Student: The target is the sulfur carrier subunit of molybdopterin synthase from Bacillales. The site covers parts of its strands, neighboring loops and its C-terminal tail, and the binder is a helical minibinder of 91 residues.

Target sequence: MESKIKVLCFADLGEKLGRSLEIPAETDLTAAELRQRVIKLYPQFQSDLQSCLIAVNQEYATGETMVNTGDEIAFIPPVSGG

Starting binder: SSNKVKKALKKFKKRARKEGIEDEEVRYLAFVIINNAEKYILDPGGSSARENLRQIIKAASRIKNPFIKDDAKEIKKAAKEALKALEKAAQ

This is the structural model for those sequences.
Amino acid sequence: MESKIKVLCFADLGEKLGRSLEIPAETDLTAAELRQRVIKLYPQFQSDLQSCLIAVNQEYATGETMVNTGDEIAFIPPVSGG
Amino acid sequence: SSNKVKKALKKFKKRARKEGIEDEEVRYLAFVIINNAEKYILDPGGSSARENLRQIIKAASRIKNPFIKDDAKEIKKAAKEALKALEKAAQ
């Protein structure tokens, strides 16, 4: 039985990776570890992924914030332009 | 100051939750505002503070949703004041 974390990707990141990802997670992760797992899956988008903020259940997450199955995770790229 | 951003954020979050935003672009912009504001509030003297404030301003300027645009304008104003204060302190 596979535990998965649902990850929402906004804006151009969503066009590149898909608007919703399911990331396998068999143990508890920090938000920083989750970012690295997504980078491992999509290394061509490492720069994009590192520029995103991460929200856990609609709240800003530091790299140390714990993420569990059932949480809603969002990768939020910066607004382009300006 | 960060206190004005914090107060405006509280109102913005409450409004955004009440309206149940369905428009994906507006939802994205709301996430940008909230997360940059929360990061700024956690470390207003940090190296990312100016970029956080600029992201709030950019995102809030794009919100046209009539149910939340006034709250977006309020946090935009607070972010502009905070950014201006940071730029003045660096002179």

Tutor: Every structure and binding effect discussed here is computed, not measured. Each variant is built on and compared with the best design so far, called the reference.

Student: In the starting binder, Arg27 forms a salt bridge with target Glu72. Where does the R27I variant stand in binding the target?

Tutor: Ahead of the reference in the predictions, so R27I is carried forward. Ile27 gives up the salt bridge and rests against target Phe10. A branched hydrocarbon beside that ring probably offers more than the charge pair does.

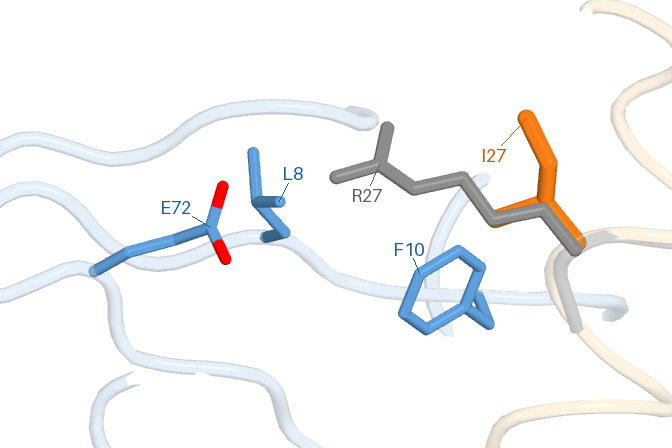
R27I with target Leu8, Phe10 and Glu72; in close-ups the old side chain is gray, the new one orange and target residues blue. These views use one predicted model apiece and draw its polar contacts as dashes; the text counts only contacts that most of the models share.

Student: Binder Leu42 lies against target Tyr60. Should L42W go into affinity maturation?

Tutor: No; it is predicted to undermine binding. Trp42 meets target Thr62 instead of Tyr60, which suggests that the bulky ring cannot settle where leucine does.

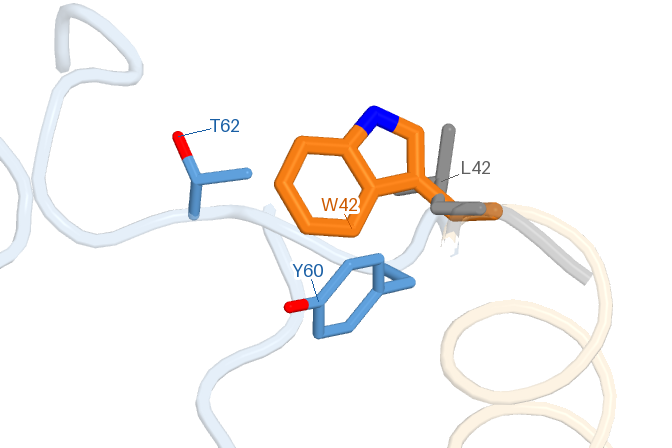
L42W with target Tyr60 and Thr62.

Student: Binder Asn35, in helix 2, hydrogen-bonds to the backbone of target Tyr60 and touches Tyr60 and Ile76. Is N35L affinity-enhancing, affinity-reducing or neutral?

Tutor: Affinity-enhancing, as modelled, and it joins R27I in the reference. Leu35 contacts target Leu53, Ala55, Glu59, Tyr60 and Ile76. Covering this largely nonpolar patch apparently outweighs losing the hydrogen bond, the salt bridges from binder Lys13 and Arg17 to target Glu59, and binder Val32's contact with Ile76.

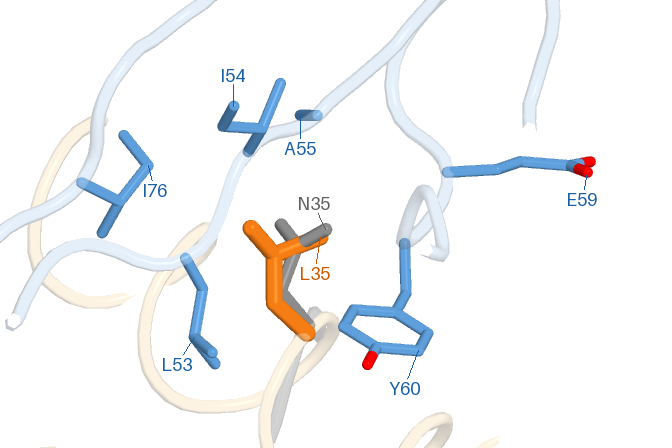
N35L with target Leu53, Ala55, Glu59, Tyr60 and Ile76.

Student: Binder Ile27 now leans on target Phe10. Where does I27K stand?

Tutor: Level with the reference in predicted binding, so Ile27 stays. Lys27 only grazes Phe10, and binder Glu24 loses its contacts with target Phe10 and Arg19. Packing on Phe10 therefore cannot be the whole reason isoleucine beats arginine; the contacts leave that unexplained.

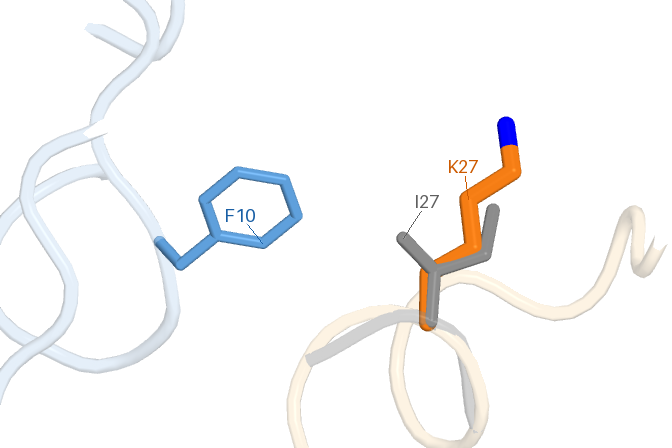
I27K with target Phe10.

Student: Binder Tyr28 touches target Phe10, Ala11, Ile76, Pro77 and Val79, and hydrogen-bonds to the backbone of Pro77, Pro78 and Val79. Does Y28R belong in affinity maturation?

Tutor: No; computed binding is far worse. Arg28 keeps Phe10, Ala11 and the bonds to Pro77 and Pro78, but loses the Val79 bond and the packing against Ile76, Pro77 and Val79. A flexible, charged chain seems a poor replacement for a ring among these nonpolar residues.

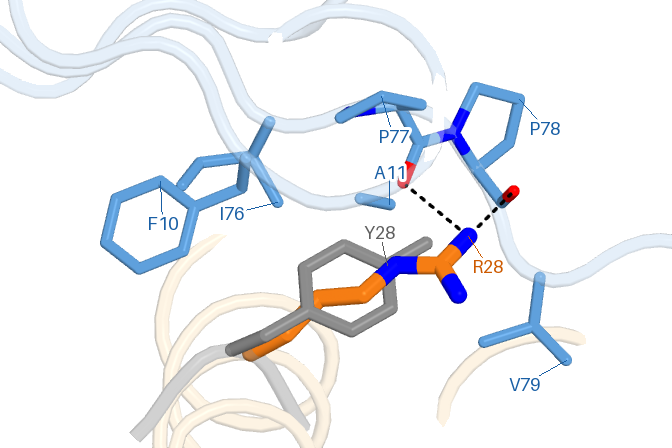
Y28R with target Phe10, Ala11 and Ile76 through Val79.

Student: Binder Glu24 touches target Phe10 and forms a salt bridge with target Arg19. How would you classify E24P?

Tutor: Neutral, by prediction, and Glu24 stays. Pro24 makes no lasting target contact, and binder Lys58 leaves target Gly82. Glutamate's contacts may be dispensable, or proline, often comfortable near the start of a helix, may compensate for them.

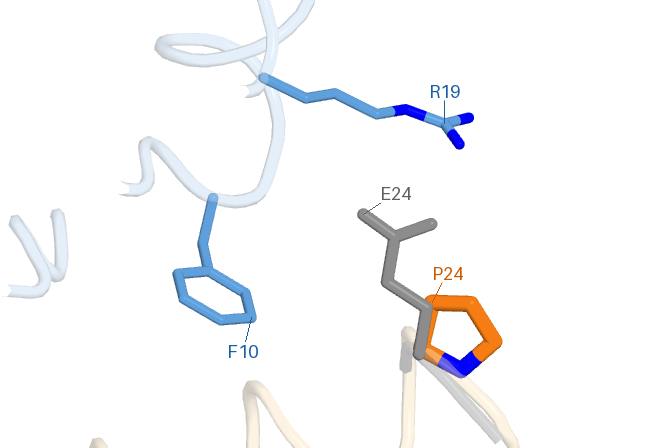
E24P with target Phe10 and Arg19.

Student: Y28F removes the hydroxyl from binder Tyr28, which bonds to the backbone of the target's tail. How does it compare?

Tutor: It is predicted to fall behind the reference. Phe28 keeps the ring's packing partners but none of the hydrogen bonds, so the hydroxyl probably matters. Elsewhere, binder Lys58 loses its bond to target Gly81, while target Glu59 regains salt bridges with binder Lys13 and Arg17 and comes near the like-charged binder Glu38.

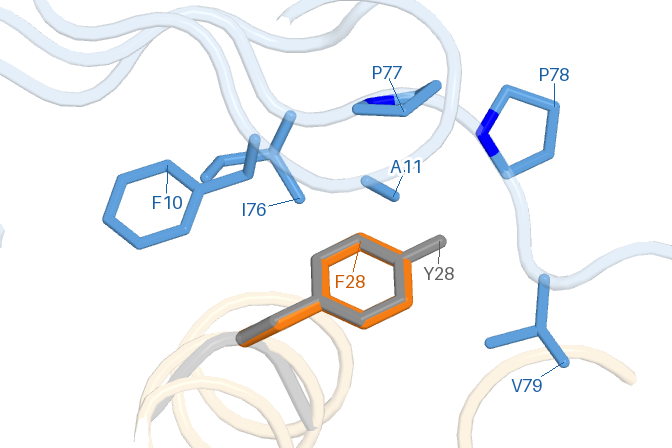
Y28F with target Phe10, Ala11 and Ile76 through Val79.

Student: E24M replaces the binder glutamate that contacts target Phe10 and Arg19. Should it go forward?

Tutor: No; it is expected to weaken binding. Met24 still touches Phe10 but lacks the salt bridge, and binder Lys58 leaves target Gly82. The proline variant tolerates both losses, so a likelier cause is that binder Tyr28 also loses its bond to target Val79.

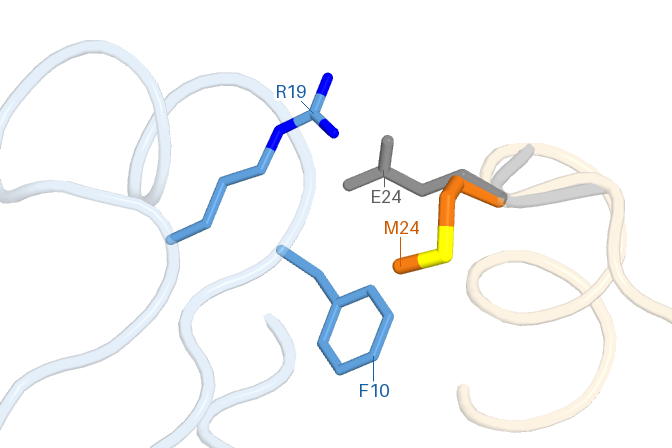
E24M with target Phe10 and Arg19.

Student: In helix 3, binder Gln55 sits against target Pro78 and Val79 and hydrogen-bonds to the Val79 backbone. Which class does Q55N fall into?

Tutor: Affinity-reducing, in the predictions. Asn55 merely brushes Pro78, and binder Lys58 loses its bond to target Gly81 and its contact with Gly82. One methylene shorter, the side chain probably cannot bring its amide to the tail's backbone.

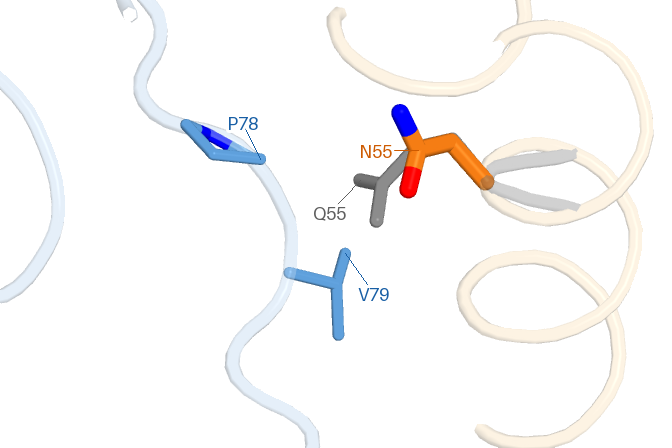
Q55N with target Pro78 and Val79.

Student: Binder Leu29, in helix 2, has only a glancing contact with target Val79. Where does L29M rank?

Tutor: Behind the reference in modelled binding. Met29 meets Val79 more fully, but binder Tyr28 loses its bond to that residue and binder Glu24 leaves target Phe10. The added contact may nudge the tail out of a better arrangement.

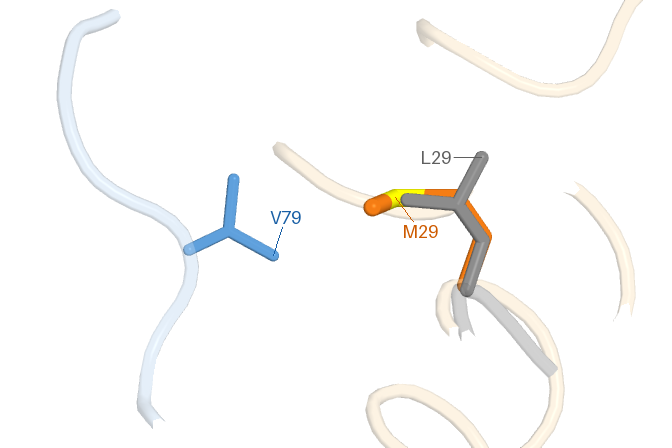
L29M with target Val79.

Student: Binder Arg62, in helix 3, also lies against target Val79. Should R62K enter affinity maturation?

Tutor: Optional; predicted binding seems unaffected, and the reference keeps Arg62. Lys62 touches Val79 too, presumably because either side chain offers a long hydrocarbon stem.

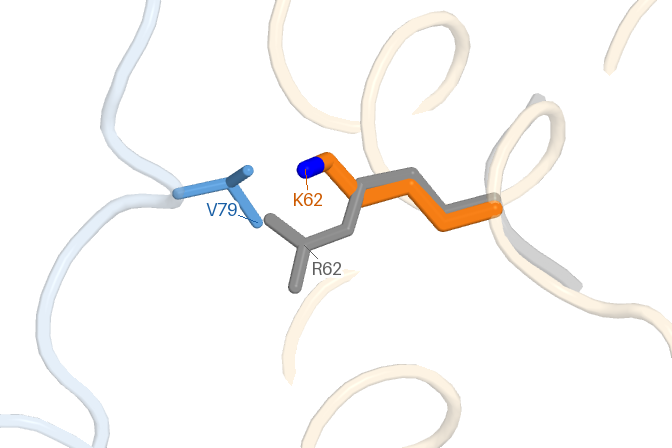
R62K with target Val79.

Student: Classify Q55W, which replaces the binder glutamine that holds target Pro78 and Val79.

Tutor: Strongly affinity-reducing, as computed. The variant yields no reliable bound arrangement, so its contacts cannot be described. Tryptophan may simply be too large to fit beside the tail, and it lacks glutamine's amide.

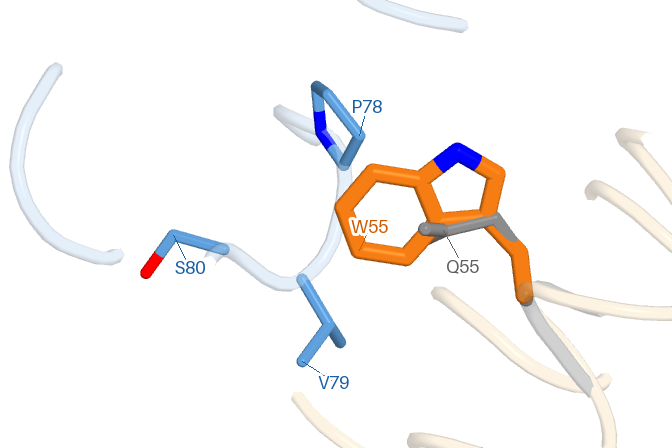
Q55W laid onto the reference's pose, with target Pro78, Val79 and Ser80.

Student: Binder Lys58 runs along target Val79, Gly81 and Gly82, bonding to the Gly81 backbone. Where does K58R stand?

Tutor: About level with the reference, by prediction, so Lys58 stays. Arg58 only skims Val79 and Gly81, and binder Glu24 leaves target Phe10. This suggests that holding the very tip of the tail contributes little.

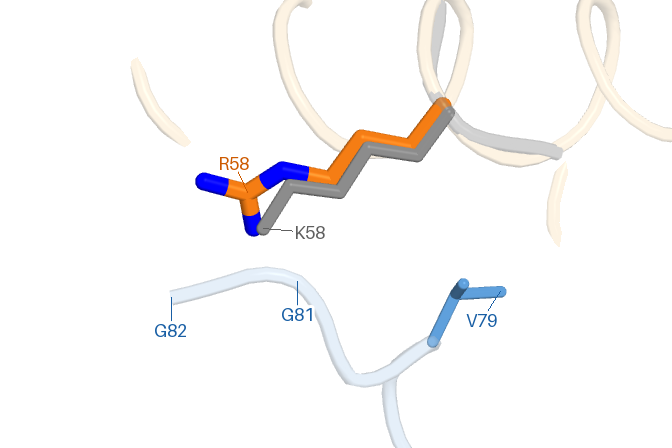
K58R with target Val79, Gly81 and Gly82.

Student: Is E24I one for affinity maturation? It puts a branched hydrocarbon where binder Glu24 meets target Phe10 and Arg19.

Tutor: No; it is predicted to reduce binding. Ile24 keeps Phe10 without the salt bridge, and binder Tyr28 loses its bond to target Val79. Methionine shares that indirect loss and proline does not, which makes it a plausible cause.

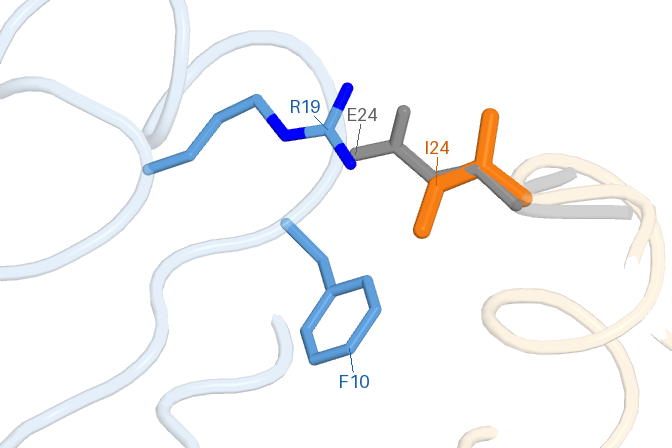
E24I with target Phe10 and Arg19.

Student: Binder Phe31, in helix 2, nestles among target Phe10, Ala55, Gln58, Ala74 and Ile76. How is F31W classified?

Tutor: As affinity-reducing, in the predictions. Trp31 keeps those neighbors except Ala74, and binder Glu24 leaves target Phe10. The larger ring probably seats less well against the strands.

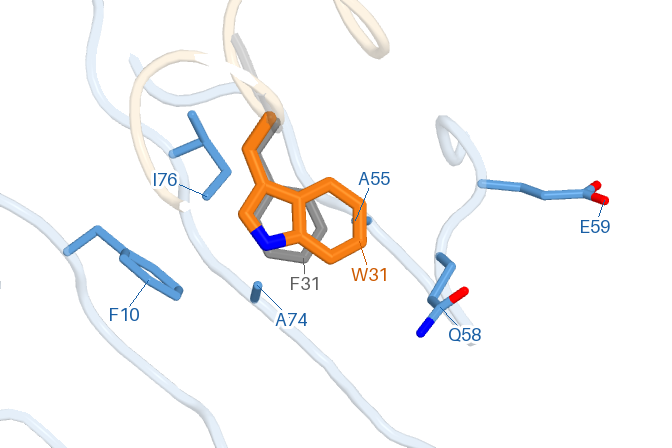
F31W with target Phe10, Ala55, Gln58, Glu59, Ala74 and Ile76.

Student: Y28M replaces the binder tyrosine that spans from target Phe10 and Ala11 to the tail. Where does that substitution land?

Tutor: Far behind the reference in predicted binding. Met28 touches only Phe10 and makes none of the backbone bonds. Being hydrophobic appears insufficient here without the ring's shape and its hydroxyl.

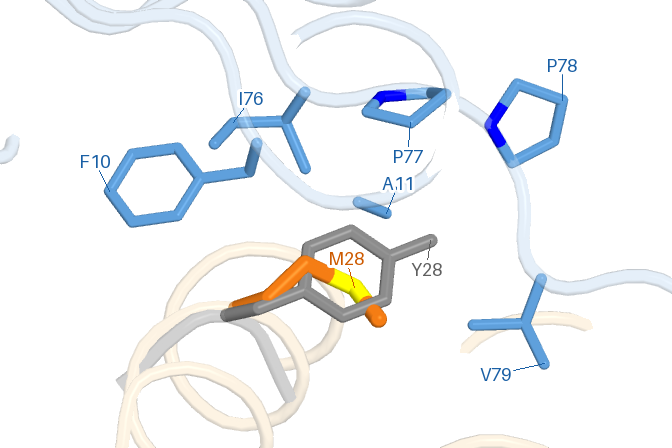
Y28M with target Phe10, Ala11 and Ile76 through Val79.

Student: Which design ranks best overall?

Tutor: R27I/N35L, which is predicted to bind far better than the starting design and has a confidently modelled interface.

Its sequence: SSNKVKKALKKFKKRARKEGIEDEEVIYLAFVIILNAEKYILDPGGSSARENLRQIIKAASRIKNPFIKDDAKEIKKAAKEALKALEKAAQ

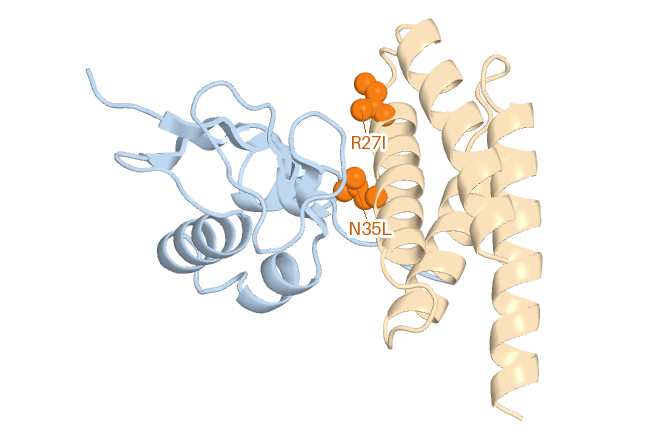
The whole R27I/N35L complex, with the target pale blue, the binder pale orange and the side chains that differ from the start as orange spheres.

Student: What does this target want from a binder?

Tutor: The predictions favor a nonpolar face on binder helix 2: Ile27 against target Phe10, Phe31 over target Ala55, Ala74 and Ile76, and Leu35 among target Leu53, Tyr60 and Ile76. Position 27 also accepts lysine, though arginine fares worse. Farther along, binder Glu38, Lys39 and Leu42 surround target Tyr60.

They also favor hydrogen bonds to the tail's backbone from target Pro77 to Val79. That calls for tyrosine at binder position 28, with both ring and hydroxyl, and the reach of glutamine at 55. Binder positions 58 and 62 take either lysine or arginine, and 24 takes glutamate or proline.

They disfavor replacing binder Tyr28, shortening Gln55, or placing tryptophan at 31, 42 or especially 55. Methionine or isoleucine at 24 and methionine at 29 are also best avoided, since each comes with the predicted loss of the bond between binder Tyr28 and target Val79.